# Fitting a nanobody to a bacterial DUF3597 protein

This site on a bacterial DUF3597 domain-containing protein posed a problem of mixed chemistry. Its helices and loops placed acids and bases beside polar groups and small hydrophobic side chains. A binder had to cover the nonpolar surface while compensating any polar group it cut off from water.

Target sequence: MGILSTIFSKIFPSSHPTQNDAANTTAPASDTGVVAGQVTPLVDVEAILNDMAAKNPQKLNWQTSIVDLMKLLDLDSSLAARKELATELLYQGDTNDSAAMNIWLHKQVMAKLAENGGKVPDALKN

Starting nanobody (VHH) sequence: QVQLVESGGGLVQAGGSLRLSCAASGFDFSTADFYWYRQAPGKEREWVAAIYSNGGSTEYADSVKGRFTISRDNAKNTVYLQMNSLKPEDTAVYYCYVIADGDYWGQGTQVTVSA

Backbone model:
């Protein structure tokens, strides 16, 4: 079980199909939310993450920080965990440059959420 | 407008210490992750240290680990870099860096370490 699929399981309901499911054979996610050959409602990722943040006693900035996003989801946010996520996402940059890696990871995670039926703000997925 | 203003640089002999400051304004400081970078003449800018918003956890480049300490004071909206056991190789312009609604760099502060 990879870190990306764990992120998906924390955000999407267990019945929601994603590209990380072994049976996913459909076209990429679209504005209509078609995933795995099924028509599914889009999941409002911003609303879910904002609700989690409102319930968290720490003020976590998931919108700009991959470290805070992982903390919000109760995941290991250590450098080792982020390097592992970078490997899963095929990061080609310098993993010893934490700023460059963190920025890239955050953008990629948001893009993957959008590709798998998540509704995210346009600014975050680019 | 987001502003980052570095200070505290100067000339120091090898083995000495300096403390850099980065005063920040124009965004919610308490939730931002901060980074120090440096750039020596003729070289690419390199990452030095990071400090994260919640819990204040820190990370360091191998070349400075054990000698440099990054810290933050949320009440003063200021990030610090304490540099100990300085070497001539640490000579560079040091930059404060933050992600807010975009990428923001300070103007830099010169650190020169003489042999």
């Amino acid at each position: 079980m990879g870190i990306l699929s764990t992120i998906f399981s924390k955000i999407f309901p267990s019945s929601h199909p994603t590209q990380n499911d072994a049976a996913n054979t459909t076209a990429p996610a679209s504005d209509t939310g078609v995933v795995a050959g099924q028509v599914t409602p889009l999941v409002d990722v911003e609303a879910i993450l904002n609700d989690m943040a409102a319930k968290n006693p720490q003020k976590l900035n998931w919108q700009t920080s991959i470290v805070d996003l992982m903390k919000l989801l109760d995941l290991d946010s250590s450098l080792a965990a982020r390097k592992e996520l970078a490997t899963e996402l095929l990061y080609q940059g310098d993993t010893n440059d934490s700023a460059a890696m963190n920025i890239w990871l955050h953008k990629q995670v948001m893009a993957k959420l959008a590709e798998n039926g998540g509704k995210v703000p346009d600014a975050l997925k680019n | 407008q987001v502003q980052l203003v570095e200070s505290g640089g100067g000339l120091v002999q090898a083995g000495g210490s300096l403390r850099l400051s980065c005063a920040a304004s124009g965004f919610d400081f308490s939730t931002a992750d901060f980074y120090w970078y440096r750039q020596a003449p003729g070289k690419e800018r390199e990452w030095v240290a990071a400090i994260y918003s919640n819990g204040g956890s820190t990370e360091y480049a191998d070349s400075v680990k054990g000698r440099f300490t990054i810290s933050r004071d949320n009440a003063k909206n200021t990030v610090y870099l304490q540099m100990n056991s300085l070497k001539p190789e640490d000579t560079a312009v040091y930059y404060c860096y933050v992600i807010a609604d975009g990428d923001y760099w300070g103007q830099g502060t010169q650190v020169t370490v003489s042999a």

All structures and binding outcomes here were predicted from models of the complex, not measured. Residues are numbered sequentially along each chain, not by an antibody scheme. Each mutant was made from, and compared with, the best design so far, called the reference.

## Mutant 1

The predicted affinity conferred by changing the binder's Tyr35 to Phe, Tyr52 to Trp, Asn54 to Tyr and Tyr97 to Phe trailed that of the starting design by a wide margin. In that design, Tyr35 in CDR1 and Tyr52 in CDR2 both hydrogen-bonded to the target's Asn102, while resting against its Ala99 and Val67, respectively. Phe lacks the hydroxyl for that bond, and Trp changes the ring's size and geometry. The mutant could not be placed reliably on the target, so these were only possible causes.

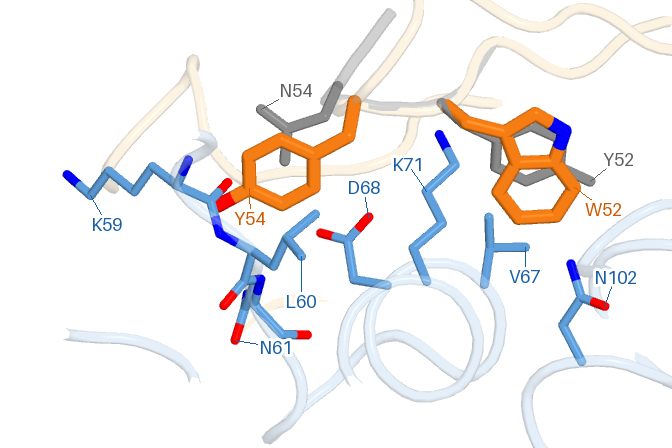
Asn54 to Tyr and Tyr52 to Trp are overlaid on the reference pose near target Lys59, Val67, Lys71 and Asn102, with old side chains gray, new ones orange and target residues blue. Only one of the repeated predictions is pictured each time, with dashes for its possible hydrogen bonds; only those that persist from model to model count as bonds in the text.

## Mutant 2

The variant with Tyr35 to Ser and Tyr52 to Pro was expected to bind more weakly than the reference. Its position on the target was uncertain. Ser keeps a hydroxyl but probably could not reach the target's Asn102, and Pro offers neither an aromatic ring nor a hydrogen-bond donor.

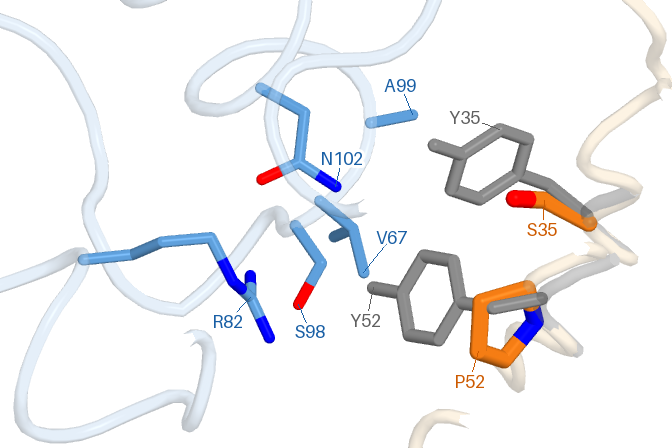
Tyr52 to Pro and Tyr35 to Ser are overlaid on the reference pose near target Val67, Ala99 and Asn102.

## Mutant 3

Changing Ala32 to Gln and Asp101 to Gly strengthened predicted binding. Neither original residue had a persistent contact. The longer Gln32 in CDR1 hydrogen-bonded to the target's Asn61 and Thr64, while Gly101 in CDR3 only grazed Thr64. Binder Thr31 lost its packing against target Asn61, as did binder Asn54 against target Gln58. The new polar bonds may have outweighed those losses, although removing the acid could also have helped. This mutant became the reference.

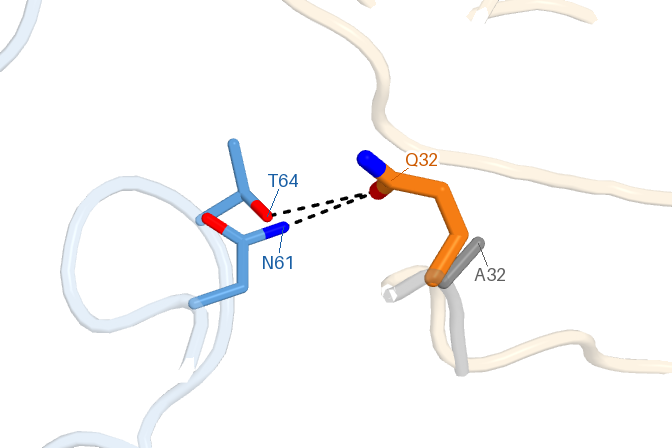
Ala32 to Gln is shown with target Asn61 and Thr64.

## Mutant 4

Modelled with the target, the variant combining Asp33 to Ala, Tyr35 to Arg, Tyr52 to Phe and Ile99 to Pro seemed a far weaker binder. No dependable pose emerged. The substitutions removed the CDR1 carboxylate that had bonded to the target's Ser65, along with both hydroxyls directed at its Asn102. Pro may also have distorted CDR3 where Ile99 had lain against target Thr64 and Ile103.

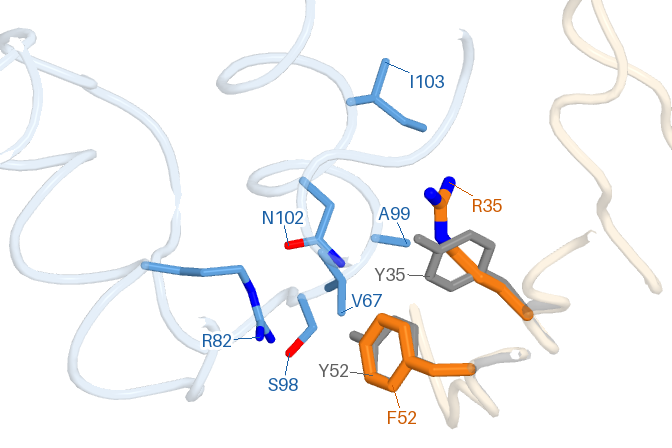
Tyr52 to Phe and Tyr35 to Arg are overlaid on the reference pose near target Val67, Ala99 and Asn102.

## Mutant 5

Carrying Gly55 to Asp and Ile99 to Tyr, the modelled complex appeared much more stable than the reference. Tyr99 kept the contacts with the target's Thr64 and Ile103 and extended to its Lys107. An aromatic ring suits such a patch because it can lie against both a branched hydrophobic residue and the hydrocarbon stem of a lysine.

Asp55 in CDR2 brushed target Gln58 and Lys71, where Gly had made no lasting contact. Binder Asn54 traded a backbone hydrogen bond to Lys71 for one to Gln58, and binder Gln32 lost its bond to target Asn61. The ring's broader coverage was a plausible source of the gain, but it was not tested alone. Both substitutions entered the reference.

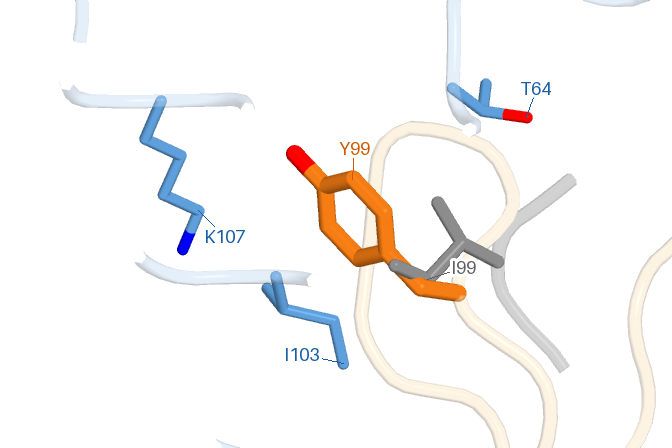
Ile99 to Tyr is shown with target Thr64, Ile103 and Lys107.

## Mutant 6

The computed affinity conferred by Thr31 to Ile, Asn54 to Ser, Gly56 to Tyr and Tyr97 to Phe exceeded that of the reference. Ile31 kept the contact with the target's Lys59 and the backbone bond to its Asn61, and added packing against Asn61. Ser54 preserved the bonds to target Gln58 and Asp68 and gained one to Lys71. A small hydroxyl can both donate and accept, which suits a place between an acid and a base.

Phe97 in CDR3 met target Ile103 as Tyr had, and position 56 still had no consistent contact. All four substitutions were carried forward, with their shares of the gain unresolved. In this new reference, binder Asp55 also formed a salt bridge with target Lys71.

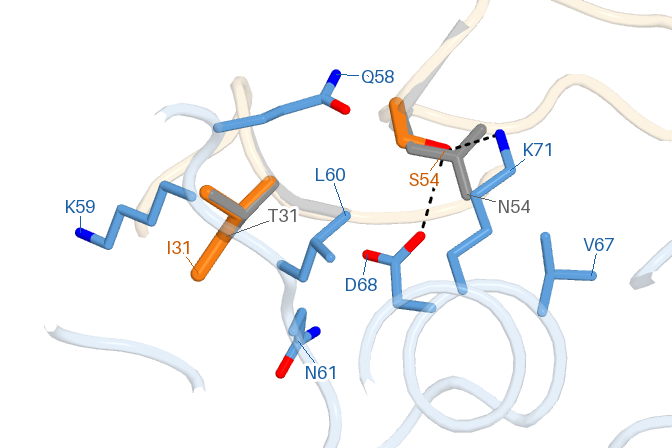
Asn54 to Ser and Thr31 to Ile are shown with target Gln58, Lys59, Asn61, Asp68 and Lys71.

## Mutant 7

The variant with Asp33 to Ser, Tyr52 to Leu, Ser54 to Lys and Tyr99 to Val was expected to bind far more weakly than the reference. Its binding geometry was unresolved. Lys54 would have brought a long, positive side chain close to the target's Lys71, while Leu52 could not hydrogen-bond to its Asn102 and Val99 was probably too short to reach its Lys107.

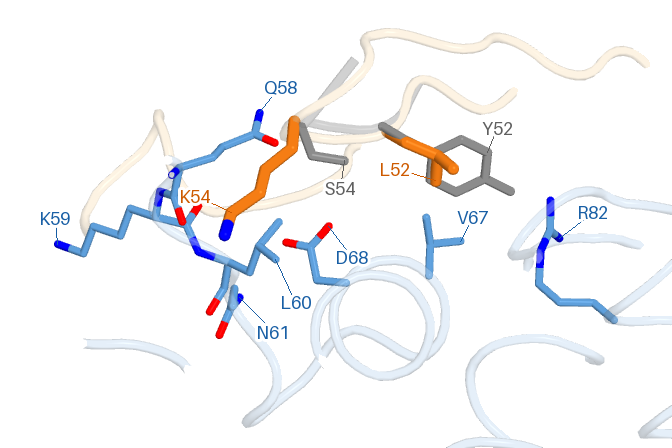
Ser54 to Lys and Tyr52 to Leu are overlaid on the reference pose near target Gln58, Val67 and Asp68.

## Mutant 8

Changing Ile31 to Ser, Tyr35 to Ser, Tyr52 to Phe and Ser54 to Gly greatly weakened predicted binding. Ser31 retained only the backbone bond to the target's Asn61. Ser35 scarcely reached target Ala99, Phe52 still met target Val67, and neither bonded to Asn102. Gly54 gave up the bonds to target Gln58, Asp68 and Lys71, and binder Asp28 lost its salt bridge to target Lys59. New bonds from binder Tyr37 to target Asp97 and binder Ser53 to target Asp68 apparently could not compensate.

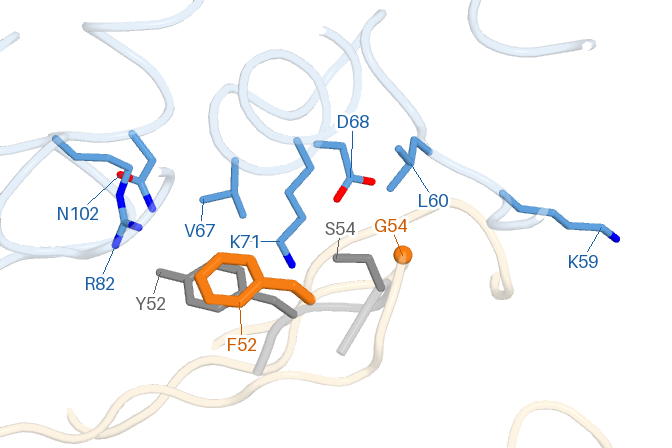
Ser54 to Gly and Tyr52 to Phe are shown with target Val67, Asp68, Lys71 and Asn102.

## Mutant 9

In the model, the variant combining Asp33 to Asn, Tyr35 to Ser, Tyr99 to Arg and Ala100 to Phe seemed a much weaker binder. It had no trustworthy pose. Asn33 would have eased the like-charge approach to the target's Asp68, but any benefit was hidden. Arg99 may have been repelled by target Lys107, and Ser35 again lacked the reach of tyrosine.

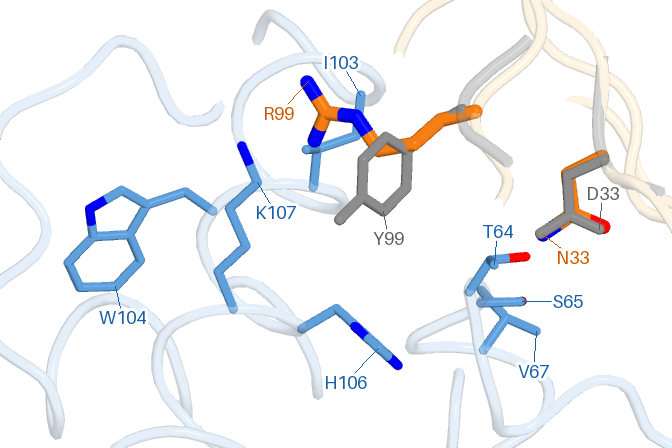
Tyr99 to Arg and Asp33 to Asn are overlaid on the reference pose near target Ser65, Ile103 and Lys107.

## Mutant 10

Carrying Tyr52 to Phe and Tyr99 to Asn, the predicted complex appeared far less stable than the reference. Phe52 stayed against the target's Val67 but lost the bond to its Asn102. The shorter Asn99 touched target Ile103 but no longer Thr64 or Lys107. With only two substitutions, this suggested that the hydroxyl at 52, the ring at 99, or both mattered considerably.

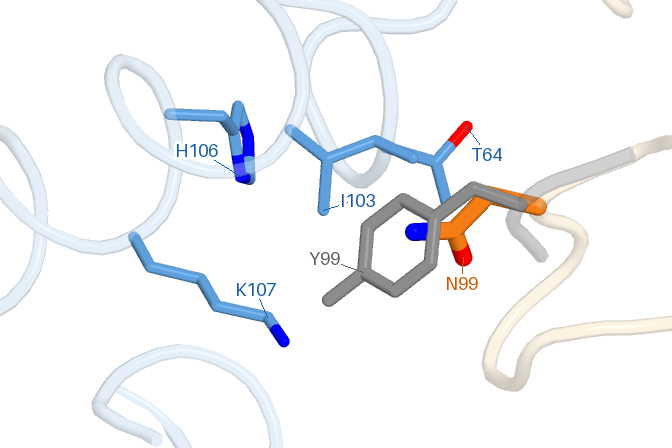
Tyr99 to Asn is shown with target Thr64, Ile103, His106 and Lys107.

## Mutant 11

The predicted affinity conferred by Asp33 to His and Tyr52 to Leu fell far below that of the reference. The model did not settle on a convincing arrangement. His may have been too bulky to reproduce the bond to the target's Ser65, and Leu had no polar group for its Asn102.

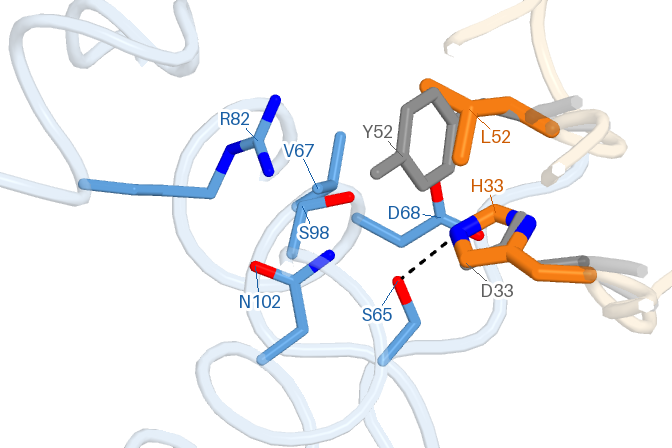
Asp33 to His and Tyr52 to Leu are shown with target Ser65, Val67, Asp68 and Asn102.

## Mutant 12

The variant with Ile31 to Met, Tyr52 to Phe, Glu59 to Ser and Phe97 to Leu was expected to show much weaker binding. Met31 reproduced the contacts of Ile, but Phe52 again lacked the bond to target Asn102. Glu59 in CDR2 had formed a salt bridge with the target's Arg82, bonded to its Ser98 and lain against its Leu79. The short, neutral Ser59 engaged target Asp97 instead. Leu97 shifted from target Ile103 to Ala99, and the salt bridge from binder Asp28 to target Lys59 disappeared. The losses were probably cumulative.

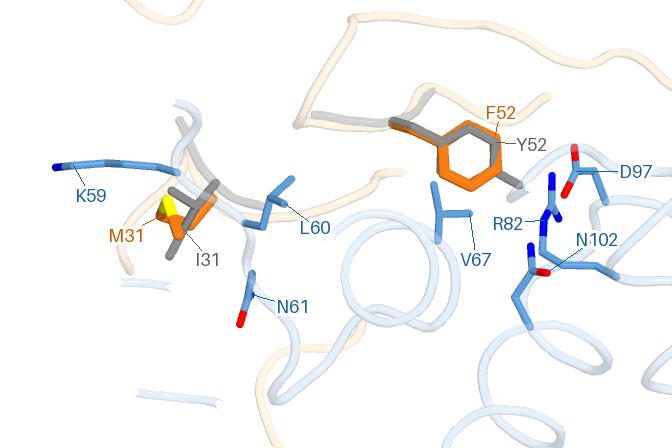
Ile31 to Met and Tyr52 to Phe are shown with target Lys59, Asn61, Val67, Asp97 and Asn102.

## Mutant 13

Changing Ile31 to Gln, Tyr35 to Leu, Glu59 to Trp and Phe97 to Val sharply weakened computed binding. The contacts could not be read with confidence. Leu35 had no hydroxyl for the target's Asn102, Trp59 had no charge for its Arg82, and Val97 offered less surface to its Ile103. Any of these might have contributed.

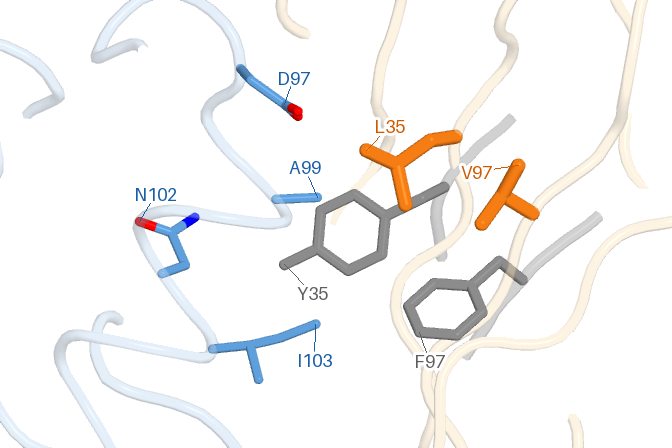
Tyr35 to Leu and Phe97 to Val are overlaid on the reference pose near target Ala99, Asn102 and Ile103.

## Mutant 14

Modelled in the complex, the variant combining Tyr52 to Leu, Ser54 to Thr, Asp55 to Asn and Gly101 to Phe seemed a far weaker binder. Leu52 kept the contact with the target's Val67 without bonding to its Asn102. Thr54 lost the hydrogen bonds of Ser, and neutral Asn55 gave up the salt bridge to target Lys71. Phe101 gained packing against target Gln63, Thr64, Ala123 and Leu124, but this extra surface apparently did not repay the polar losses in CDR2.

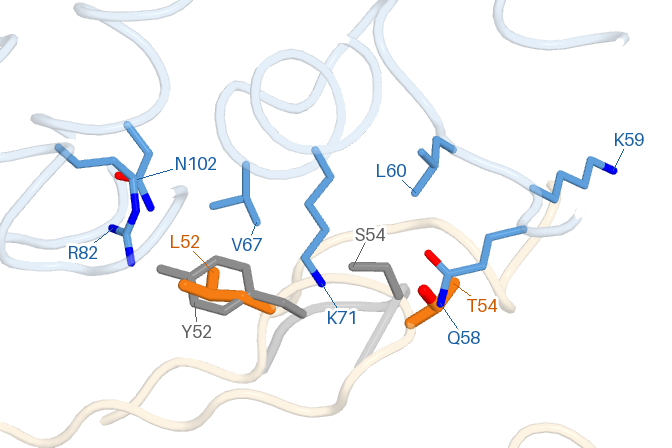
Ser54 to Thr and Tyr52 to Leu are shown with target Gln58, Val67, Lys71 and Asn102.

## Mutant 15

Carrying Ser53 to Ala and Phe97 to Tyr, the modelled complex appeared about as stable as the reference. Ser53 in CDR2 had only skimmed the target's Asp68, so Ala gave up little. Tyr97 rested against target Ile103 just as Phe had. Unless the effects cancelled, neither hydroxyl mattered much. The reference was kept.

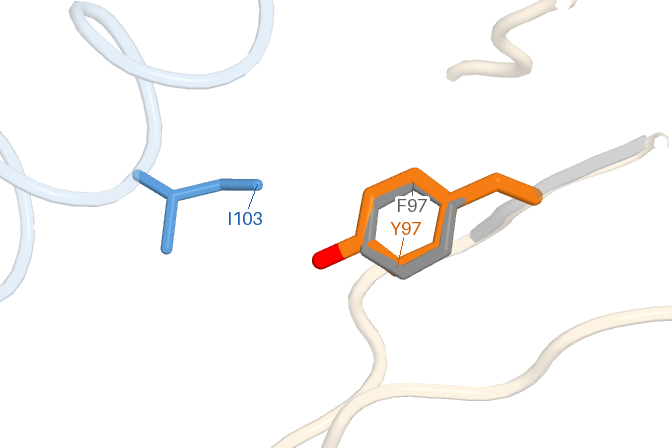
Phe97 to Tyr is shown with target Ile103.

## What the predictions favored

The best design was mutant 6, which had a confidently modelled interface and was predicted to bind far better than the start. It carried Thr31 to Ile, Ala32 to Gln, Asn54 to Ser, Gly55 to Asp, Gly56 to Tyr, Tyr97 to Phe, Ile99 to Tyr and Asp101 to Gly.

Final sequence: QVQLVESGGGLVQAGGSLRLSCAASGFDFSIQDFYWYRQAPGKEREWVAAIYSSDYSTEYADSVKGRFTISRDNAKNTVYLQMNSLKPEDTAVYYCFVYAGGDYWGQGTQVTVSA

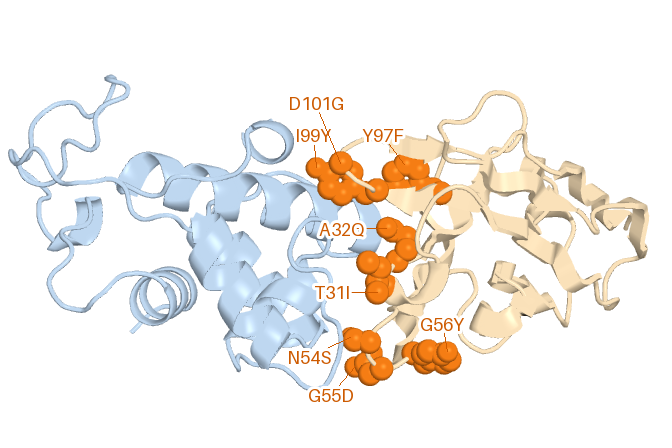
The whole final complex is shown with the target pale blue, the binder pale orange and side chains that differ from the start as orange spheres.

The predictions favored tyrosines at binder positions 35 and 52, with rings against the target's Ala99 and Val67 and hydroxyls on its Asn102. Every mutant that replaced either fared worse, although no substitution was tested alone. In CDR3 they favored Tyr99 across target Thr64, Ile103 and Lys107, with Phe or Tyr at 97 beside Ile103.

Around these rings, the favored design paired binder Asp28, Asp55 and Glu59 with target Lys59, Lys71 and Arg82, respectively. It kept binder Asp33 bonded to target Ser65 despite the nearby target Asp68, and placed the small, polar Ser54 between Asp68 and Lys71. Binder Ile31 covered target Lys59 and Asn61, while framework Tyr37 and Trp47 lay against the target stretch from Asn96 to Ala99.

The predictions argued against combinations that removed the hydroxyls facing target Asn102, shrank binder residue 99, stripped the binder's acids or put positive charges beside the target's lysines.